Biochemist: Which surface of this Mycobacteriales nitroreductase does the antibody Fv cover? Here are the sequences, numbered sequentially along each chain.

Target: MSIWQWYQRKVNERTVKRIRNKSGTMWGMDMVILRTKGRKSGRQRETPLSWFAHDNGWLVVASVGGKGNPDWYANLAAHPDSVTVERHGGQPVPVTPVVLTGPEREAAWDAVVSAQPRYAKYQKKATREYPLVKLVSA

Starting design: VH: EVQLVQSGAEVKKPGSSVKVSCKASGGTFSNYGISWVRQAPGQGLEWMGGIILTNGTTNYAQKFQGRVTITADESTSTAYMELSSLRSEDTAVYYCARSLGSSGYLDIWGQGTLVTVSS VL: NFMLTQPHSVSESPGKTVTISCTRSSGYIVLTGVYWYQQRPGSAPTTVIYRDSNRPSGVPDRFSGSIDSSSNSASLTISGLKTEDEADYYCQSYDILINSFVFGGGTKLTVL

A model of the two together, with the target as the first chain:
Amino acid sequence: MSIWQWYQRKVNERTVKRIRNKSGTMWGMDMVILRTKGRKSGRQRETPLSWFAHDNGWLVVASVGGKGNPDWYANLAAHPDSVTVERHGGQPVPVTPVVLTGPEREAAWDAVVSAQPRYAKYQKKATREYPLVKLVSA
Amino acid sequence: EVQLVQSGAEVKKPGSSVKVSCKASGGTFSNYGISWVRQAPGQGLEWMGGIILTNGTTNYAQKFQGRVTITADESTSTAYMELSSLRSEDTAVYYCARSLGSSGYLDIWGQGTLVTVSS
Amino acid sequence: NFMLTQPHSVSESPGKTVTISCTRSSGYIVLTGVYWYQQRPGSAPTTVIYRDSNRPSGVPDRFSGSIDSSSNSASLTISGLKTEDEADYYCQSYDILINSFVFGGGTKLTVL
Repeated sequence: MSIWQWYQRKVNERTVKRIRNKSGTMWGMDMVILRTKGRKSGRQRETPLSWFAHDNGWLVVASVGGKGNPDWYANLAAHPDSVTVERHGGQPVPVTPVVLTGPEREAAWDAVVSAQPRYAKYQKKATREYPLVKLVSA
Repeated sequence: EVQLVQSGAEVKKPGSSVKVSCKASGGTFSNYGISWVRQAPGQGLEWMGGIILTNGTTNYAQKFQGRVTITADESTSTAYMELSSLRSEDTAVYYCARSLGSSGYLDIWGQGTLVTVSS
Repeated sequence: NFMLTQPHSVSESPGKTVTISCTRSSGYIVLTGVYWYQQRPGSAPTTVIYRDSNRPSGVPDRFSGSIDSSSNSASLTISGLKTEDEADYYCQSYDILINSFVFGGGTKLTVL
């Protein structure tokens, strides 16, 4: 594990504690705690994410610095039956992830950009199209 | 309505390269992906790779990595696929197809370009 | 890496109903869904079902799609078969781990 990966993990842990204990909003965005099962390790991983309401589901964007997809996206692809979301003041809720494609993805992306225009700028500079994942509670 | 029009059939010798064009008409070229799919005689569809037109990012199927190059020219609304080091098993119809984004499905297909590789 | 398996061929009489299966070998079919293409002889493929069960404009409602998560499979159902439905049918999904489109082997539908 690199020094940067260790640092990022510590920042995530602190941010998760803040969302869980203090506020469901950070940097002007609604936040959730996404829990996934590690693709390689099988261990529980918690990741703080902004989310957007769309079409009776929780919409999250696989946006991260660098050229690759974030680890949580690979984790949910490997273990889609082991995904939960937790809001500030709420209990963890099991969810089914659905990667959006085609016209449905484009409509969801328009909603994300409408709510947070910064995502259009991020996407323009990125070396990949950000996956959009809809999280549906059972 | 967007249409994809491909360049004409080609006959090539083993070891050479082919470059197939795919011109979009009747709509905007940007904001889409263009994928290339081939079909050998009597065989199924095989994805070769694609390009995201908003930022020029390419992805290639592992089988074709190192032999295929996909490019786009926004000023002419044309995508290109170049396949090098041709072999007889590369004889196929080559299709371009539009996708909405980098993943999903291919909603508009070109008419196909027959490439025949023979000695 | 996963495969999509289809029956090689199916046949049925005009006016009847046929179902073409598409089974994903690993992972979860619902994660990225399934798309269906029709290819008539000598023609380019066209989309008949997108994301599991949706019909593009101009596709007759006798074409329908479904997903069965328990068997990790999708189905294309064509009711009221017509002779113009004679074609090859391909299912397709997406592998997000290698960023690749994956096609089934195709099914030849004969309308007798």

Structural biologist: VL covers the target's helix around Ala77 and its strand around Val99, while VH reaches its Pro103 and Glu129. All the structures and outcomes here are computed, not measured, so real binding may differ.

Biochemist: Is the variant with VH Gly101 to Leu, VL Ile96 to Leu and VL Leu97 to Ile a stronger binder?

Structural biologist: No, it's predicted to be weaker. In the starting design, VH Gly101 grazes target Glu129, and the two CDR-L3 residues rest against target Tyr73, Ala74 and Ala77. The variant has no reliable pose, so the cause is unclear.

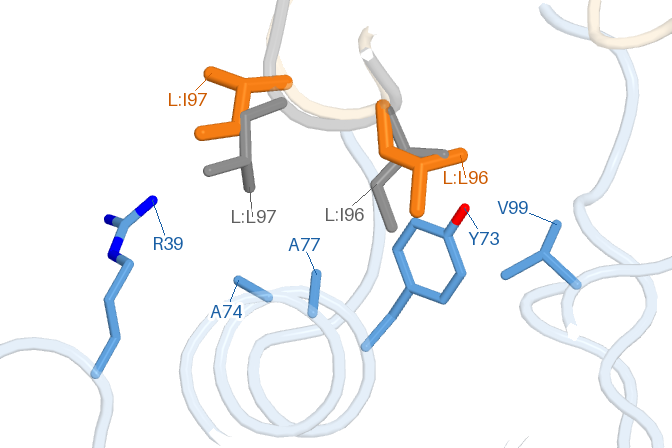
VL Ile96 to Leu and Leu97 to Ile near target Tyr73, Ala74 and Ala77, with old side chains gray, new ones orange and target residues blue. Throughout, dashed lines are the polar contacts of just the one model drawn; the text follows the consensus of the predictions, so the two can differ.

Biochemist: Is binding better after VH Asn55 to Tyr, or not?

Structural biologist: Better, yes, by prediction, making this the best design so far. In CDR-H2, asparagine only skims the target's loop from Ala126 to Arg128. Tyrosine lies along those residues and Glu129, and hydrogen bonds to target Gln123. Its ring probably fills space that asparagine can't reach.

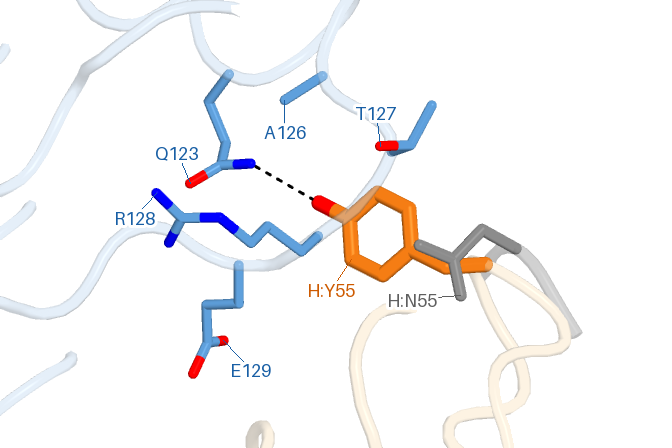
VH Asn55 to Tyr near target Gln123 and Ala126 to Glu129, with the old binder laid onto the new pose.

Biochemist: What do VH Ser102 to Thr, VL Tyr28 to Gln and VL Arg51 to Phe do to binding?

Structural biologist: They sharply weaken predicted binding. Beforehand, the serine hydrogen bonds to target Glu129, the tyrosine leans on target Pro80 and Thr96, and the arginine hydrogen bonds to the backbone of target Val99. Phenylalanine's side chain can't make that bond, but with no dependable pose I can't single out one change.

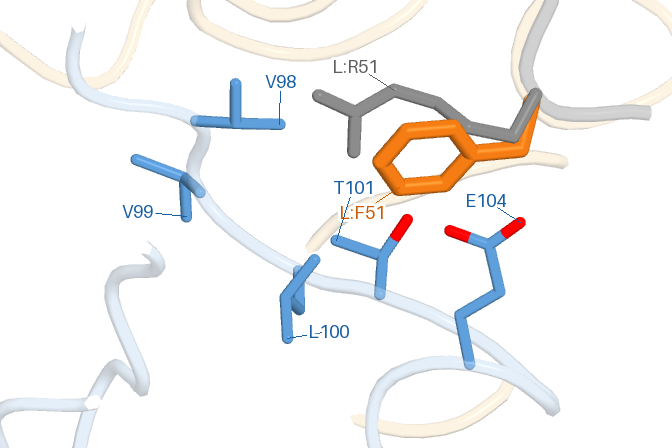
VL Arg51 to Phe near target Val99, Thr101 and Glu104.

Biochemist: Is the VL Leu31 to Gly variant a stronger binder?

Structural biologist: No, it's expected to be far weaker, and its placement is uncertain. This CDR-L1 leucine nestles against target Ala77, Pro97 and Val99, and shares a backbone hydrogen bond with Val99. Glycine removes the nonpolar side chain, and its flexibility may loosen that pairing too.

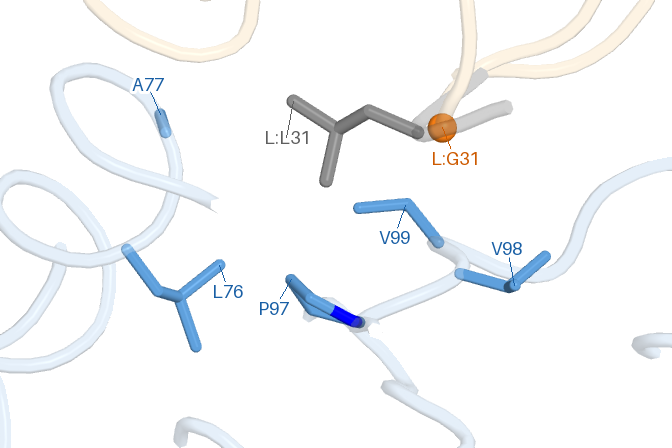
VL Leu31 to Gly near target Ala77, Pro97 and Val99.

Biochemist: Is binding better after VH Ser102 to Val, VH Gly104 to Arg and VL Arg51 to Val?

Structural biologist: No, it's modelled as much worse, with no trustworthy pose. The valines lack the side-chain groups that bond to target Glu129 and Val99. VH Gly104 just brushes target Thr101, where arginine might be crowded, though these effects can't be separated.

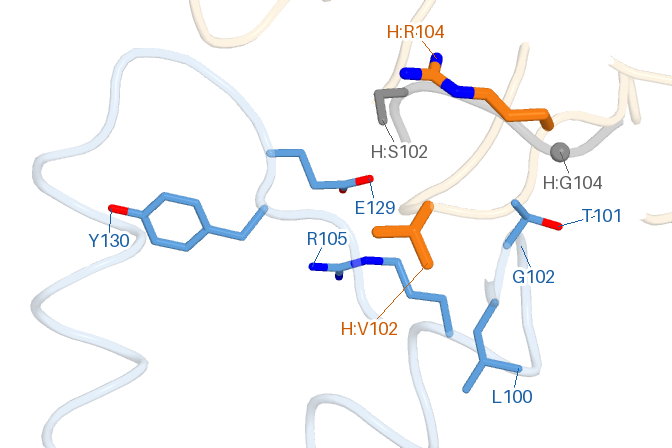
VH Ser102 to Val and Gly104 to Arg near target Thr101 and Glu129, with the variant laid onto the earlier design's pose.

Biochemist: What do VH Asn31 to Lys, VH Ser102 to Ile and VL Val30 to Arg do to binding?

Structural biologist: They strengthen predicted binding, and all three carry forward. Lysine grazes target Glu106, whereas asparagine has no steady contact. Isoleucine gives up serine's hydrogen bonds to target Glu129, and arginine, like valine, only skims target Val98. Those contacts don't explain the gain, though VH Leu100 picks up packing against target Pro103 and Glu106, which may help.

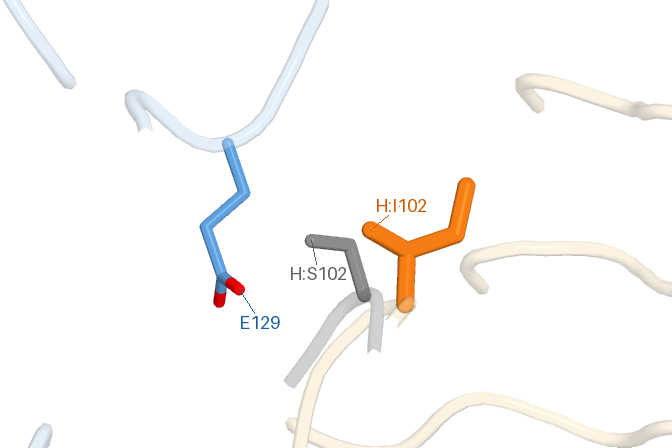
VH Ser102 to Ile beside target Glu129.

Biochemist: Do VL Tyr28 to Val, Arg51 to Tyr and Ile96 to Phe make a stronger binder?

Structural biologist: No, a far weaker one is predicted. The original residues meet target Pro80 and Thr96, the Val99 backbone, and Tyr73 and Ala77, respectively. No credible pose shows what replaces those contacts. Every variant replacing VL Arg51 fares badly, which suggests its hydrogen bond matters, although it never changes alone.

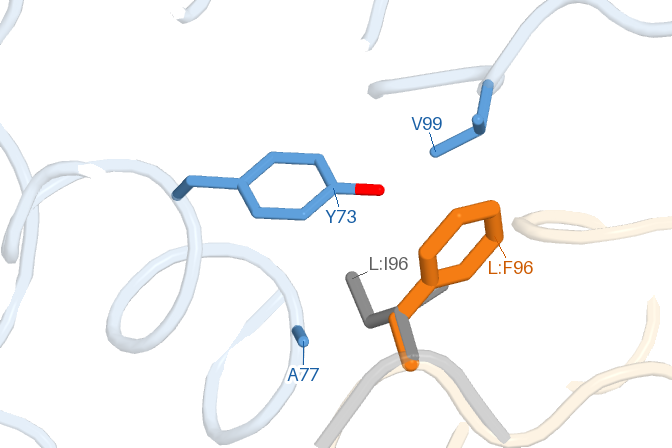
VL Ile96 to Phe near target Tyr73 and Ala77, with the variant laid onto the earlier design's pose.

Biochemist: Is binding better after VL Tyr28 to Ser, Asp52 to Asn and Leu97 to Ile, or not?

Structural biologist: It's computed to be much worse. Serine keeps target Pro80 but loses Thr96, and isoleucine keeps target Ala77 but loses Arg39 and Ala74. VL position 52 has no steady contact either way. The thinner packing plausibly outweighs a new salt bridge between VL Arg51 and target Glu104.

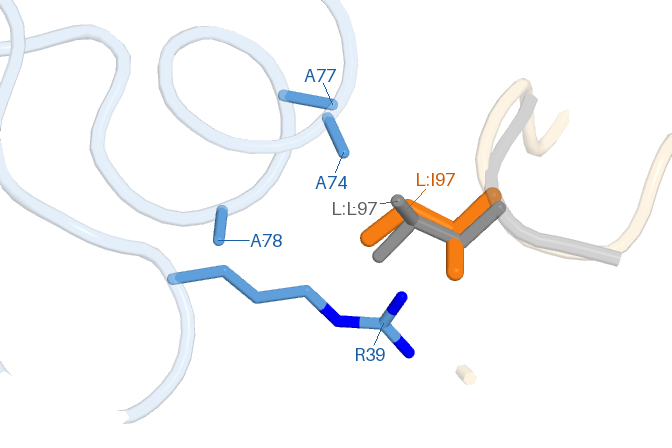
VL Leu97 to Ile near target Arg39, Ala74 and Ala77.

Biochemist: What do VH Tyr55 to Asp, Leu100 to Gly and Gly104 to Lys do to binding?

Structural biologist: They're expected to weaken it greatly. Aspartate loses tyrosine's bond to target Gln123 and merely brushes Thr127. Glycine gives up leucine's packing against target Gly102, Pro103 and Glu106, while VH position 104 still only grazes target Thr101. Stripping two packing side chains is the likely cost.

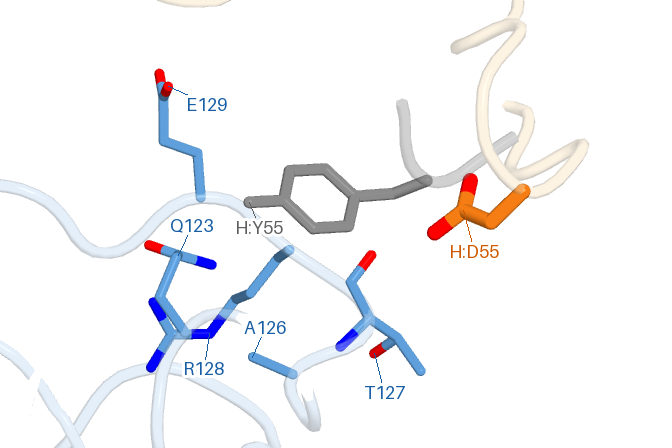
VH Tyr55 to Asp near target Gln123, Thr127 and Glu129.

Biochemist: Is the variant with VH Leu100 to Tyr, VH Ile102 to Ser and VL Arg30 to Gly a stronger binder?

Structural biologist: Yes, stronger in the prediction, so it becomes the best design so far. The CDR-H3 tyrosine keeps leucine's contacts with target Gly102, Pro103 and Glu106, and adds a hydrogen bond to Glu106. The other two positions only skim target Glu129 and Val98, before and after. The new bond may contribute, but its effect isn't isolated.

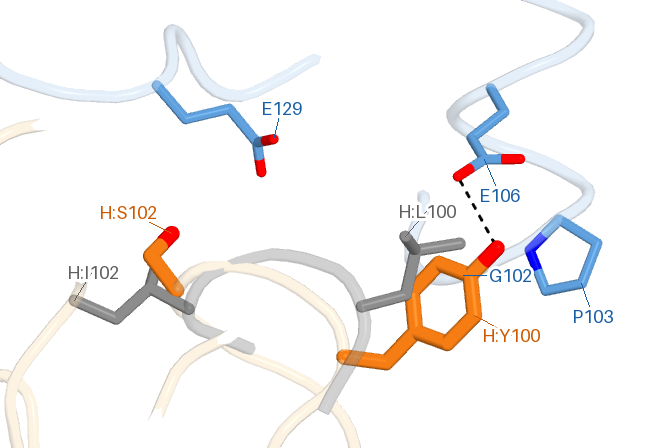
VH Leu100 to Tyr and Ile102 to Ser near target Pro103, Glu106 and Glu129.

Biochemist: Is binding better after VH Tyr100 to His, or not?

Structural biologist: Not better; it's predicted to be about the same, and tyrosine stays. Histidine keeps no steady hold on target Gly102, Pro103 or Glu106, so the contacts don't explain this tolerance. That cautions against giving tyrosine's hydrogen bond much credit.

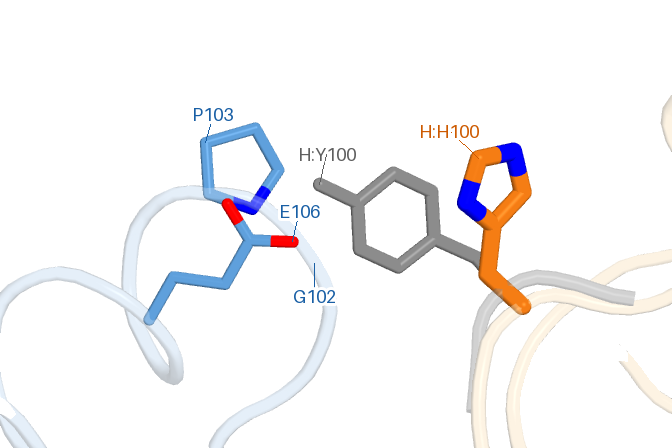
VH Tyr100 to His near target Gly102, Pro103 and Glu106.

Biochemist: What does VL Ile96 to Asn do to binding?

Structural biologist: It weakens modelled binding severely. Isoleucine sits against target Tyr73 and Ala77. Asparagine still touches Tyr73 and even hydrogen bonds to it, but loses Ala77, while VL Leu97 loses target Arg39. A polar bond apparently can't replace a close nonpolar fit on this helix.

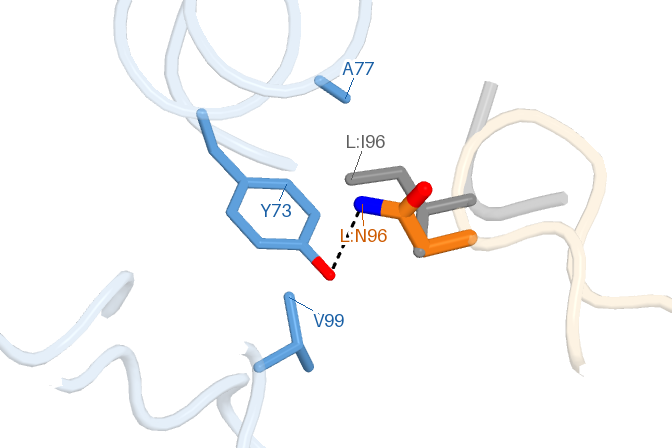
VL Ile96 to Asn near target Tyr73, Ala77 and Val99.

Biochemist: Is the VH Thr57 to Ser variant a stronger binder?

Structural biologist: No, it's expected to bind about as well, so threonine stays. Serine loses threonine's hydrogen bond to the backbone of target Thr127, while VH Lys31 gains a salt bridge with target Glu106. The two may offset each other.

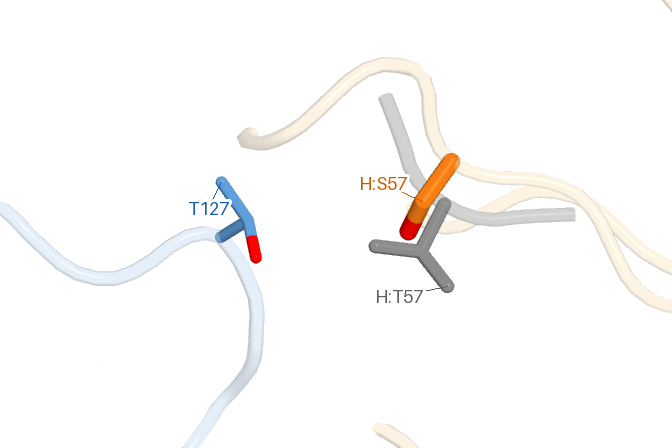
VH Thr57 to Ser beside target Thr127.

Biochemist: Is binding better after VH Tyr55 to Lys, VH Tyr100 to Lys and VL Gly30 to Phe?

Structural biologist: No, it's predicted to be far worse. VH Lys55 bonds to the backbone of target Lys124 and Ala126 but loses Gln123 and Thr127 through Glu129. VH Lys100 forms a salt bridge with target Glu106 but leaves Gly102 and Pro103. VL Phe30 reaches target Pro80 and Thr96, whereas glycine only grazes Val98.

Elsewhere, VH Tyr105 and VL Tyr50 gain target Pro103, but VL Tyr28 loses target Thr96 and VL Leu97 loses target Arg39 and Ala74. The new contacts seemingly don't repay the lost packing.

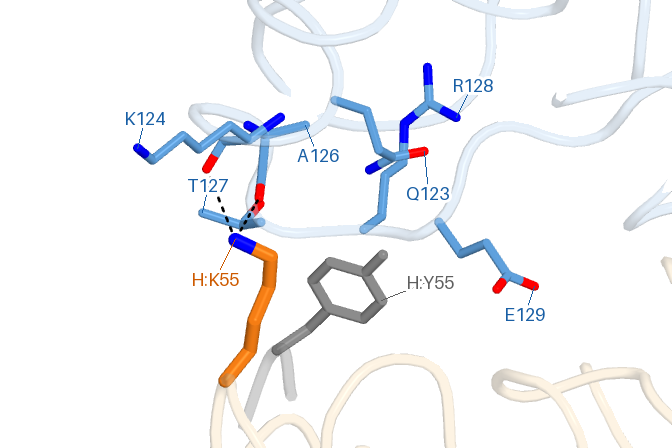
VH Tyr55 to Lys near target Gln123, Lys124 and Ala126 to Glu129.

Biochemist: Which design is best overall?

Structural biologist: The one carrying VH Asn31 to Lys, Asn55 to Tyr and Leu100 to Tyr, plus VL Val30 to Gly, with VH Ser102 restored. It's predicted to bind far better than the start, with a confidently modelled interface.

Its sequence is: VH: EVQLVQSGAEVKKPGSSVKVSCKASGGTFSKYGISWVRQAPGQGLEWMGGIILTYGTTNYAQKFQGRVTITADESTSTAYMELSSLRSEDTAVYYCARSYGSSGYLDIWGQGTLVTVSS VL: NFMLTQPHSVSESPGKTVTISCTRSSGYIGLTGVYWYQQRPGSAPTTVIYRDSNRPSGVPDRFSGSIDSSSNSASLTISGLKTEDEADYYCQSYDILINSFVFGGGTKLTVL

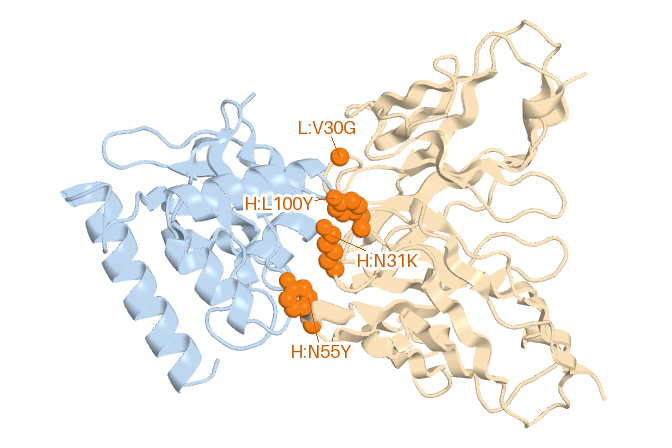
The whole final complex, with the target pale blue, the binder pale orange and side chains that differ from the start as orange spheres.

Biochemist: So what does this target want from a binder?

Structural biologist: The predictions favor nonpolar VL Leu31 and Ile96 against the target's Val99 strand and Ala77 helix, and aromatic VH Tyr55 along its Thr127 loop. Single changes support each. Combined changes also suggest keeping VL Arg51 as a hydrogen bond donor, and VL Tyr28 and Leu97 for packing. VH position 100 accepts tyrosine or histidine, and VH position 57 threonine or serine. The predictions argue against glycine at VL 31, asparagine at VL 96 and, less certainly, a charged residue at VH 55.